Side-chain swaps in an antibody against an Imm33-like domain-containing protein

Target, an Imm33-like domain-containing protein: MVGVSRSILQRPAAVSWPLHGLRHPPEGQGDGWYLWTGDLSEAVDFFVPNHVEHVISEWPEVAPYLGLPPGWRVLLAPGYEDIWFDSALLDISDSR

Starting antibody Fv: VH: EVKLVESGGGLVQPGGSLKLSCAASGITLGDFGMSWVRQTPEKRLEWVAYISAISGETYYPDTVKGRFTISRDNAKNSLYLQMSSLRSEDTAMYYCARLLSRSSDPKRMGVWGAGTTVTVSS VL: DIQMTQSPSSLSASLGGKVTITCKASQDISDLLAWYQHKPGKGPRLLIQYADRLAPDIPSRFTGSGSGRDYSFSISNLEPEDIAIYYCLQLANGGTFGGGTQLEIK

Backbone model:
């Protein structure tokens, strides 16, 4: 299970980039991934759980990055990638 | 110290081929998405190729798609641009580059070489 | 493809002055925009990334702003070493540079 924003599920062709991702330590059925496009929101329903297979079917470009360990972030666009480590992601008491 | 050195430029006839090389030091090229960018005689900058670090996927603008191929040899820490079916409008100074990064790590920051000149003329 | 319209194409200004260069994208690029300085015989130098984030070791007299489709870049306290061509670059979909701005200092 990955957390995704509504825009990930409603992928419009013209406005879907850039894609953002971050990975917290796995918890429960979640593998720690959170993916979104557009501005990050603190709304409690901003992220919804989704099966990784469905996310990959809509966003095959993200599949190579889902193997990155907890603590990593990604920013993706066609012809552009930025990946970096953020140790704050490993301390879930401070993450929101 | 991160340094990128391009080579392989020269004079070539229209329809010809040329392979550019970019040797890196102070950075492991395989860890980063890398680009080729050219400056035309009119002083315009144009992105011409990109290769992803993670996926290995390659991207090209329509102006060079099908004629240019970006590749990387991680064992030699080198980036390449194979150019074919060259046209006079491909005349430019060619740079290899890592364009930008959110990371504050100096090894992940943007860096460019000094360039190599390609002239396509009969 | 995303088009970038950079203005003006050339500028002339006095030492110690301030100049502003703009770039307009043909669509929303979500702040995925950089500003570069290019001098003859050298590779381009990154000044600003993500619209307003100053690159390491770049003086704070260089600033960037904007969002959506409309972006601005300014240099204050102009110095002789600022004579260069300046470019914006969008990376939201492929890569597109603006047409460039030649800065002269009188």
């Amino acid at each position: 299970m990955v957390g995704v924003s509504r825009s990930i599920l409603q992928r419009p062709a013209a406005v879907s980039w850039p894609l953002h991702g971050l990975r917290h330590p796995p918890e429960g059925q979640g593998d720690g991934w959170y993916l979104w496009t557009g501005d990050l929101s603190e709304a409690v329903d901003f992220f919804v759980p989704n099966h990784v297979e469905h996310v990959i079917s809509e966003w095959p470009e993200v599949a190579p990055y889902l193997g990155l360990p907890p603590g990593w972030r990604v920013l993706l666009a066609p012809g552009y990638e930025d990946i970096w480590f953020d140790s704050a992601l490993l301390d879930i008491s401070d993450s929101r | 110290e991160v340094k990128l050195v391009e080579s392989g430029g020269g004079l070539v006839q229209p329809g010809g081929s040329l392979k550019l090389s970019c040797a890196a030091s102070g950075i492991t090229l395989g860890d980063f998405g890398m680009s080729w960018v050219r400056q035309t005689p009119e002083k315009r900058l144009e992105w011409v190729a990109y290769i992803s670090a993670i996926s290995g996927e390659t991207y090209y603008p329509d102006t060079v798609k099908g004629r240019f191929t970006i590749s990387r040899d991680n064992a030699k820490n080198s980036l390449y641009l194979q150019m074919s079916s060259l046209r006079s409008e491909d005349t430019a100074m060619y740079y290899c580059a890592r364009l930008l990064s959110r990371s504050s790590d100096p090894k992940r920051m943007g860096v460019w070489g000094a360039g190599t000149t390609v002239t396509v003329s009969s | 493809d995303i088009q970038m319209t950079q203005s003006p194409s050339s500028l002339s200004a006095s030492l110690g002055g301030k100049v502003t260069i703009t770039c307009k994208a043909s669509q929303d690029i979500s702040d995925l925009l950089a500003w570069y300085q290019h001098k003859p015989g050298k590779g381009p130098r990154l000044l600003i990334q993500y619209a307003d984030r100053l690159a390491p070791d770049i003086p704070s007299r260089f600033t960037g702003s904007g969002s959506g489709r409309d972006y601005s870049f300014s240099i204050s306290n102009l110095e002789p070493e600022d004579i260069a061509i300046y470019y914006c670059l969008q990376l939201a979909n492929g890569g597109t540079f603006g047409g460039g701005t030649q800065l002269e200092i009188k």

The site centred on the target's loop residues P78 and G79 and the strand from Y80 to W84, flanked by helical P64 and Y65 and by W17 and P18 in another loop. Heavy-chain CDR-H2 met target E81 and the helix, CDR-H3 ran beside Y80, D82 and W84, and the light chain touched P18, P78, Y80 and D82.

Every structure and binding effect described here was computed from predicted complexes, not measured. Each candidate was made from, and compared with, the best design so far, called the working design. Numbering is sequential along each chain.

Candidate 1. Heavy-chain R102H + light-chain S30L left computed binding about level. The histidine kept arginine's backbone hydrogen bond to target D82 and its contact with W84, and added another hydrogen bond to D82. The leucine rested on target P18, as serine had. The extra bond brought the pair no net gain, and neither swap was kept.

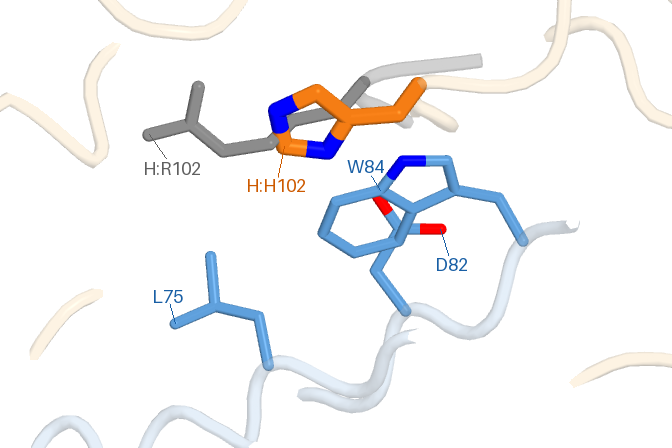
Heavy-chain R102H near target D82 and W84, with the old side chain gray, the new one orange and target residues blue. These views use one predicted model apiece and draw its polar contacts as dashes; only those that persist from model to model count as bonds in the text.

Candidate 2. For light-chain S30R+Y50L, the predicted effect was neutral. Arginine stayed against target P18. The tyrosine had touched target L75 and hydrogen-bonded to Y80 and D82, whereas leucine, lacking a hydroxyl, only grazed L75 and Y80. Backbone bonds also shifted: heavy-chain I54 replaced G33 as a partner of target E81, and heavy-chain R102 let go of D82. The contacts did not explain why these losses cost so little. The pair was set aside.

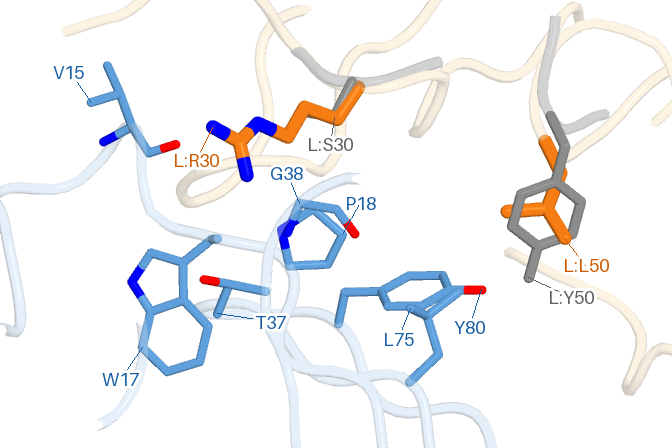
Light-chain S30R+Y50L with target W17, P18, L75 and Y80.

Candidate 3. Heavy-chain Y50M was expected neither to help nor to hurt. Tyrosine had covered target G79 and Y80 and hydrogen-bonded to the E81 backbone. Methionine lay along all of these without that bond, while heavy-chain I54 gained a backbone bond to E81. A flexible nonpolar chain could apparently stand in for the ring, but the working design stayed unchanged.

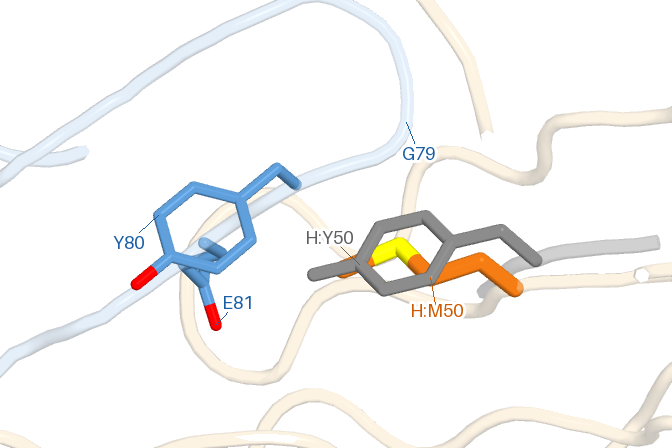
Heavy-chain Y50M beside target G79, Y80 and E81.

Candidate 4. Heavy-chain S52V was predicted to impair binding. Serine had hydrogen-bonded to target Y65 and E81; with valine, the complex could not be modelled reliably, so the new contacts were unknown. Valine has no hydroxyl and branches close to the backbone, so it may have given up those bonds without reaching a useful surface in return. It was dropped.

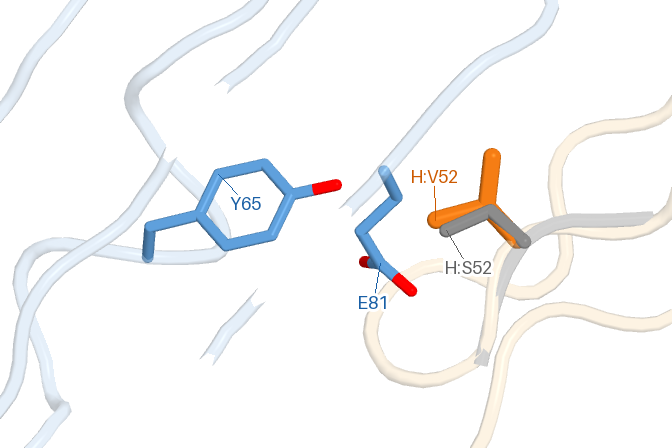
Heavy-chain S52V near target Y65 and E81.

Candidate 5. With heavy-chain L100M, computed binding went up. Like leucine, methionine leaned on target Y80, and its backbone now formed a hydrogen bond to that residue, although light-chain Y50 lost touch with target L75. The unbranched, pliable side chain may have fitted the aromatic ring more comfortably. This candidate became the working design.

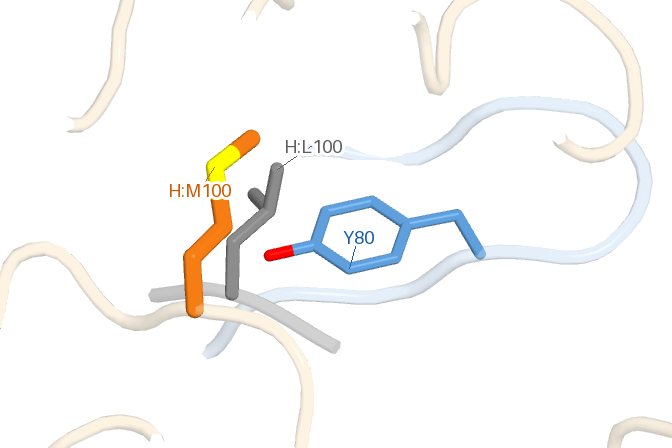
Heavy-chain L100M beside target Y80.

Candidate 6. Heavy-chain M100G was predicted to destabilize the complex. Glycine lost both the packing and the backbone bond to target Y80, leaving only a faint contact. Light-chain L32 gained contact with Y80, apparently too little to replace the missing side chain. Methionine stayed.

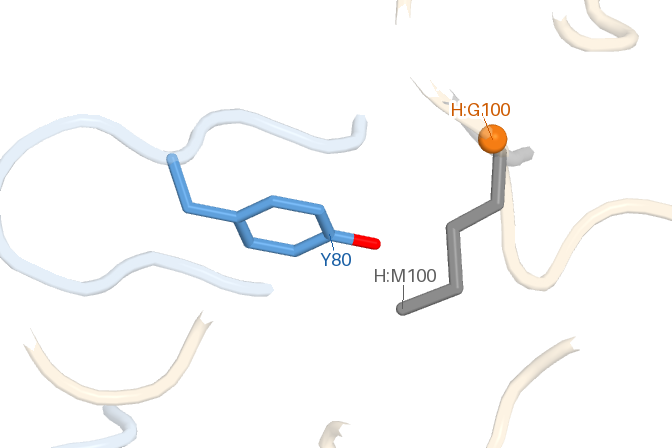
Heavy-chain M100G beside target Y80.

Candidate 7. Light-chain A92E made no appreciable difference to computed binding. Alanine had scarcely reached target A77 and P78, and the longer glutamate extended to W17. It found no hydrogen-bonding partner on the target, which may explain why the added contact earned nothing. The swap was not adopted.

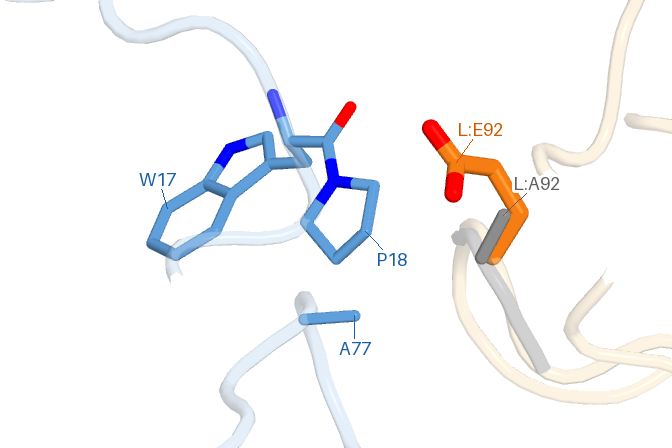
Light-chain A92E near target W17, P18 and A77.

Candidate 8. Light-chain S30L, this time alone, sent computed binding sharply down. Leucine sat against target P18 just as serine had, so the contacts offered no explanation. The same swap had been part of a neutral pair in candidate 1, before heavy-chain M100 was present, a warning that results need not transfer between backgrounds. Serine was retained.

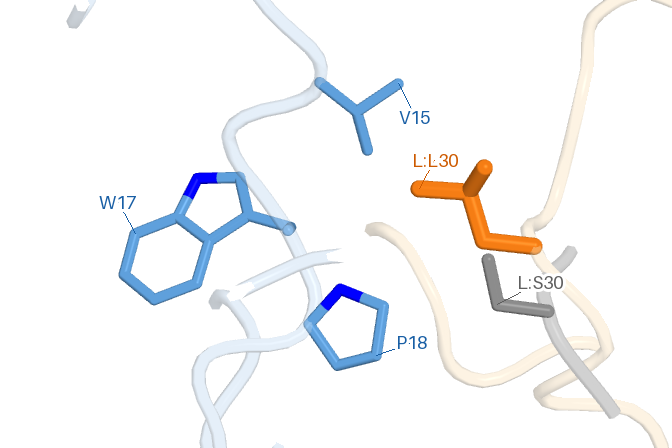
Light-chain S30L near target V15, W17 and P18.

Candidate 9. The predicted effect of heavy-chain M100P+R102G was negative. The backbone hydrogen bonds to target Y80 and D82 survived, but methionine's packing against Y80 and arginine's against W84 disappeared. New contacts from heavy-chain L99 to target Y80 and light-chain Y50 to target L75 did not make up the difference. Uncovering the aromatic rings was a plausible cause, though the blame could not be divided between the swaps. Both were discarded.

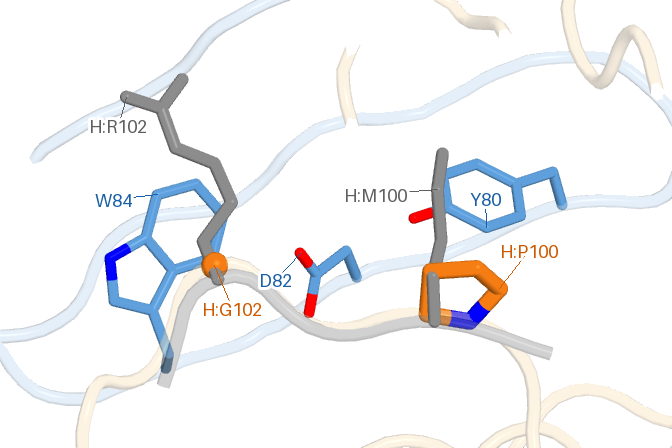
Heavy-chain M100P+R102G with target Y80, D82 and W84.

Candidate 10. Heavy-chain Y50R+A53G was predicted to improve binding. Arginine stayed against target G79 and hydrogen-bonded to its backbone, giving up tyrosine's contacts with Y80 and E81. Glycine preserved alanine's backbone bond to E81. Light-chain L32 and Y50 closed in on target Y80, while heavy-chain S52 lost its bonds to Y65 and E81, and heavy-chain M100 its bond to Y80. Arginine's long reach suits an exposed backbone carbonyl, but neither swap could be credited separately. Both entered the working design.

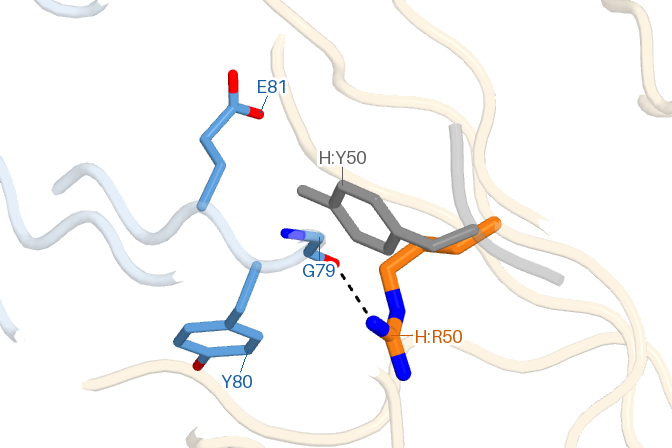
Heavy-chain Y50R beside target G79, Y80 and E81.

Candidate 11. Heavy-chain I54R + light-chain G94H was expected to hurt badly. Isoleucine had nestled among target P64, Y65, E81 and I83, with a backbone bond to E81, and glycine had bonded backbone to backbone with target P78. No trustworthy arrangement emerged for the variant. A charge in that largely nonpolar patch, or a bulky ring at the close approach to P78, could have been responsible. Neither was kept.

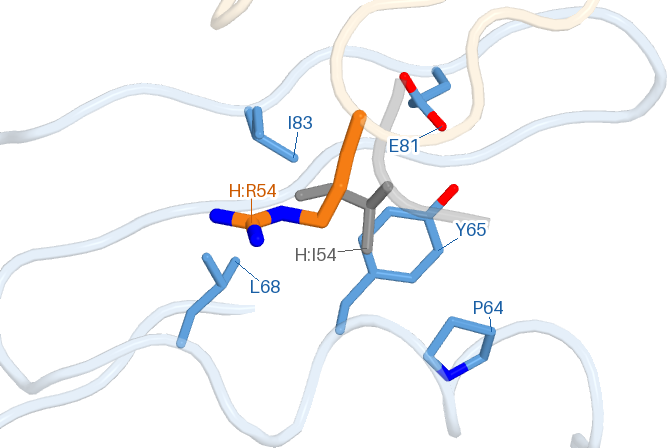
Heavy-chain I54R among target P64, Y65, L68, E81 and I83.

Candidate 12. Computed binding held steady with light-chain L91I. Both isomers lay against target Y80. Heavy-chain M100 regained its backbone bond to Y80, while light-chain L32 and Y50 stopped packing against that residue and heavy-chain R50 against G79. These changes seemed to cancel, and leucine remained.

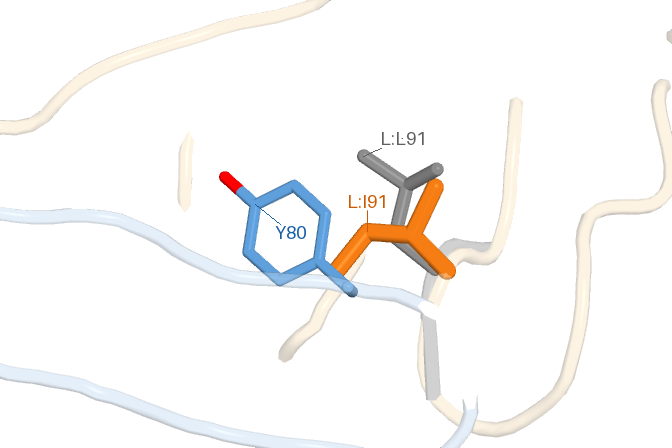
Light-chain L91I beside target Y80.

Candidate 13. Light-chain Y50Q was predicted to impair binding severely. Tyrosine had pressed against target Y80 and hydrogen-bonded to Y80 and D82. Glutamine, though polar, only brushed L75 and Y80, and light-chain L32 also lost its Y80 contact. Since leucine here had been tolerated alongside light-chain S30R in candidate 2, either nonpolar bulk mattered or the tyrosine had become more important in this background. Tyrosine stayed.

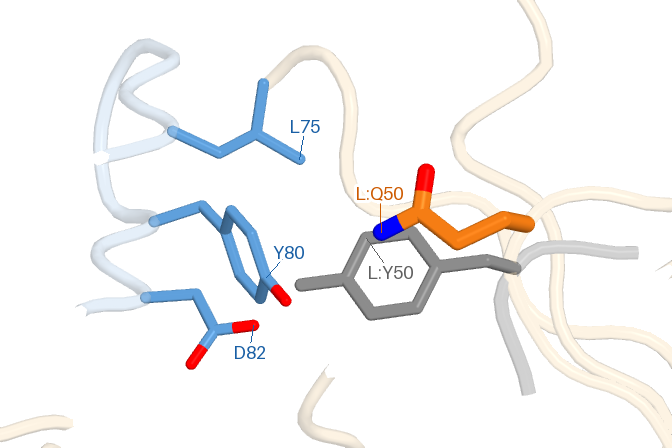
Light-chain Y50Q near target L75, Y80 and D82.

Candidate 14. Heavy-chain S101A had a strongly negative predicted effect. Serine had hydrogen-bonded to target D82, which alanine hardly touched. The swap removed only a hydroxyl and no other contact changed, making this good evidence that the acidic D82 favored a hydrogen-bond donor here. The working design kept serine.

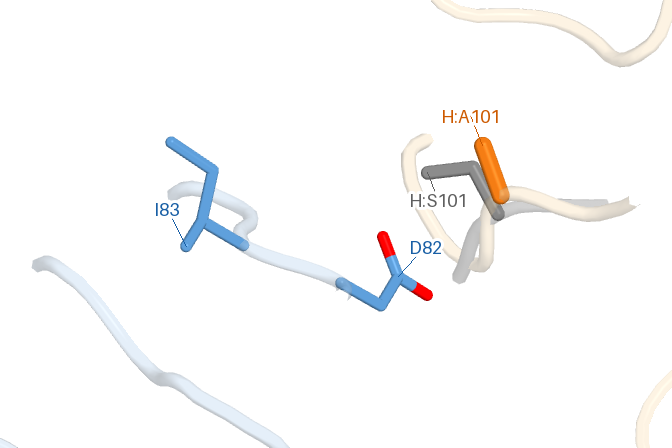
Heavy-chain S101A near target D82 and I83.

Candidate 15. With heavy-chain R102I + light-chain S30N, computed binding went down steeply. Isoleucine retained the backbone bond to target D82 and the contact with W84; asparagine kept P18 and added a bond to the W17 backbone. Heavy-chain M100 regained its bond to target Y80, and light-chain Y50 shifted its packing from Y80 to L75. These contacts did not account for so large a fall, and the responsible swap could not be identified. The pair was rejected.

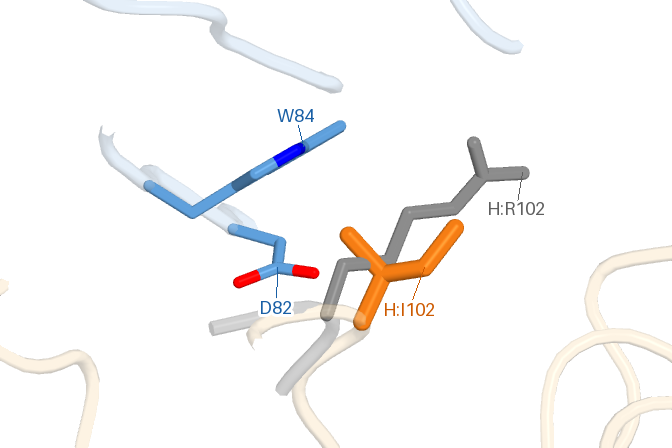
Heavy-chain R102I near target D82 and W84.

Candidate 16. Heavy-chain S55E was predicted to destabilize the complex greatly. Serine had rested against target P64, and the glutamate variant gave no dependable model of the complex. A larger, charged side chain may have crowded the helix or been repelled by nearby target E81. It was not carried forward.

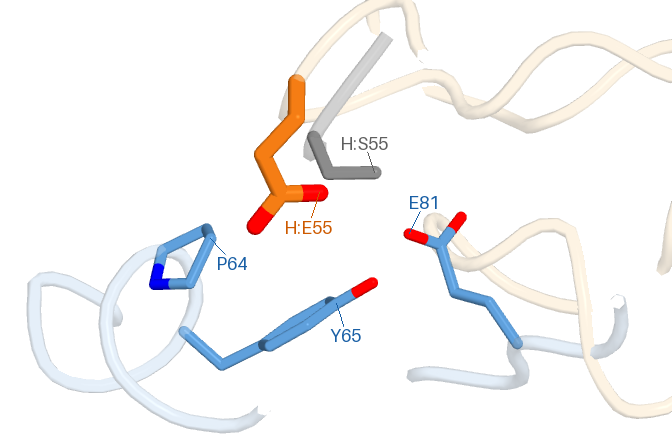
Heavy-chain S55E, laid onto the earlier design's pose, near target P64, Y65 and E81.

Candidate 17. Heavy-chain S52F was expected to help. Serine had been nearly out of contact with target Y65 and E81 since candidate 10, whereas phenylalanine spread over G79, Y80 and E81. Heavy-chain S55 gained contact with target Y65, and heavy-chain R50 ceased packing against G79. The ring probably covered surface that heavy-chain Y50 had once occupied. Unlike the earlier valine, it had a long reach and no serine hydrogen bonds to sacrifice. It joined the working design.

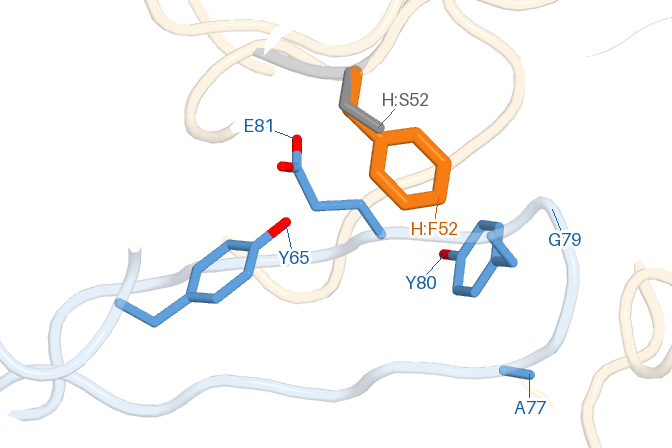
Heavy-chain S52F with target Y65, G79, Y80 and E81.

Candidate 18. Heavy-chain F52G drove computed binding far down. The broad contact with target G79, Y80 and E81 shrank to a slight touch on E81, and heavy-chain S55 lost Y65. Heavy-chain R50, I54 and M100 gained contacts with target G79, L68 and Y80, respectively, without rescuing the result. This supported the inference that the ring's coverage mattered, and phenylalanine stayed.

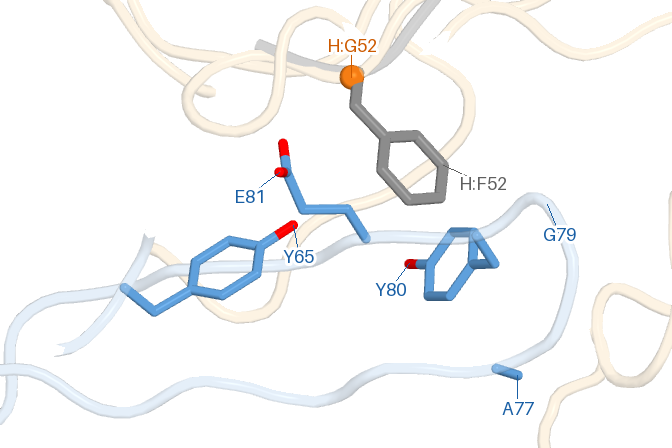
Heavy-chain F52G with target Y65, G79, Y80 and E81.

The best design overall was candidate 17, carrying heavy-chain Y50R+S52F+A53G+L100M and an unchanged light chain. Its predicted binding was far better than that of the starting antibody, and its interface was modelled with confidence.

Final design: VH: EVKLVESGGGLVQPGGSLKLSCAASGITLGDFGMSWVRQTPEKRLEWVARIFGISGETYYPDTVKGRFTISRDNAKNSLYLQMSSLRSEDTAMYYCARLMSRSSDPKRMGVWGAGTTVTVSS VL: DIQMTQSPSSLSASLGGKVTITCKASQDISDLLAWYQHKPGKGPRLLIQYADRLAPDIPSRFTGSGSGRDYSFSISNLEPEDIAIYYCLQLANGGTFGGGTQLEIK

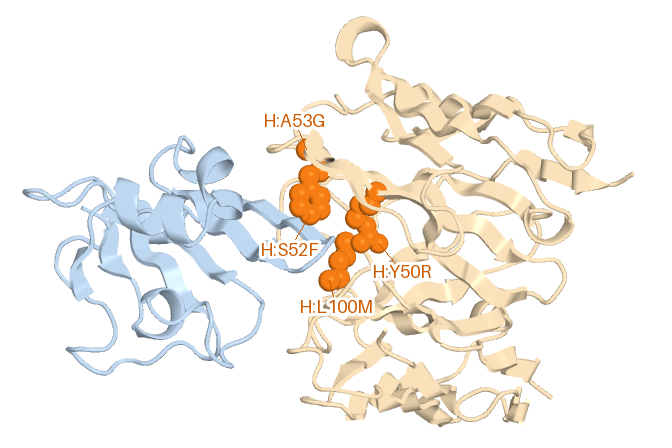
The whole final complex, with the target pale blue, the binder pale orange and side chains that differ from the start as orange spheres.

The predictions favored a binder that covered the target's G79 to E81 stretch and surrounded Y80. That meant an aromatic ring at heavy-chain 52, methionine at heavy-chain 100, tyrosine at light-chain 50 and aliphatic side chains at light-chain 32 and 91. Heavy-chain R50 and G53, favored as a pair, bonded to the G79 backbone and to E81. Target D82 called for a hydroxyl at heavy-chain 101 and also bonded to light-chain Y50 and the backbone of heavy-chain R102, whose side chain covered W84. At the edges, the favored design kept nonpolar heavy-chain I54 and small S55 against the target helix, light-chain S30 by P18 and light-chain G94 by P78.

The predictions argued against glycine at heavy-chain 52 or 100, alanine at heavy-chain 101, glutamate at heavy-chain 55 and glutamine at light-chain 50. Valine at heavy-chain 52 and leucine at light-chain 30 also fared poorly when tried alone, while heavy-chain I54R and light-chain G94H were disfavored as a pair. An extra hydrogen bond or peripheral contact was no assurance of better predicted binding; the gains came with a closer fit around target G79, Y80 and E81 while the bonds to D82 stayed intact.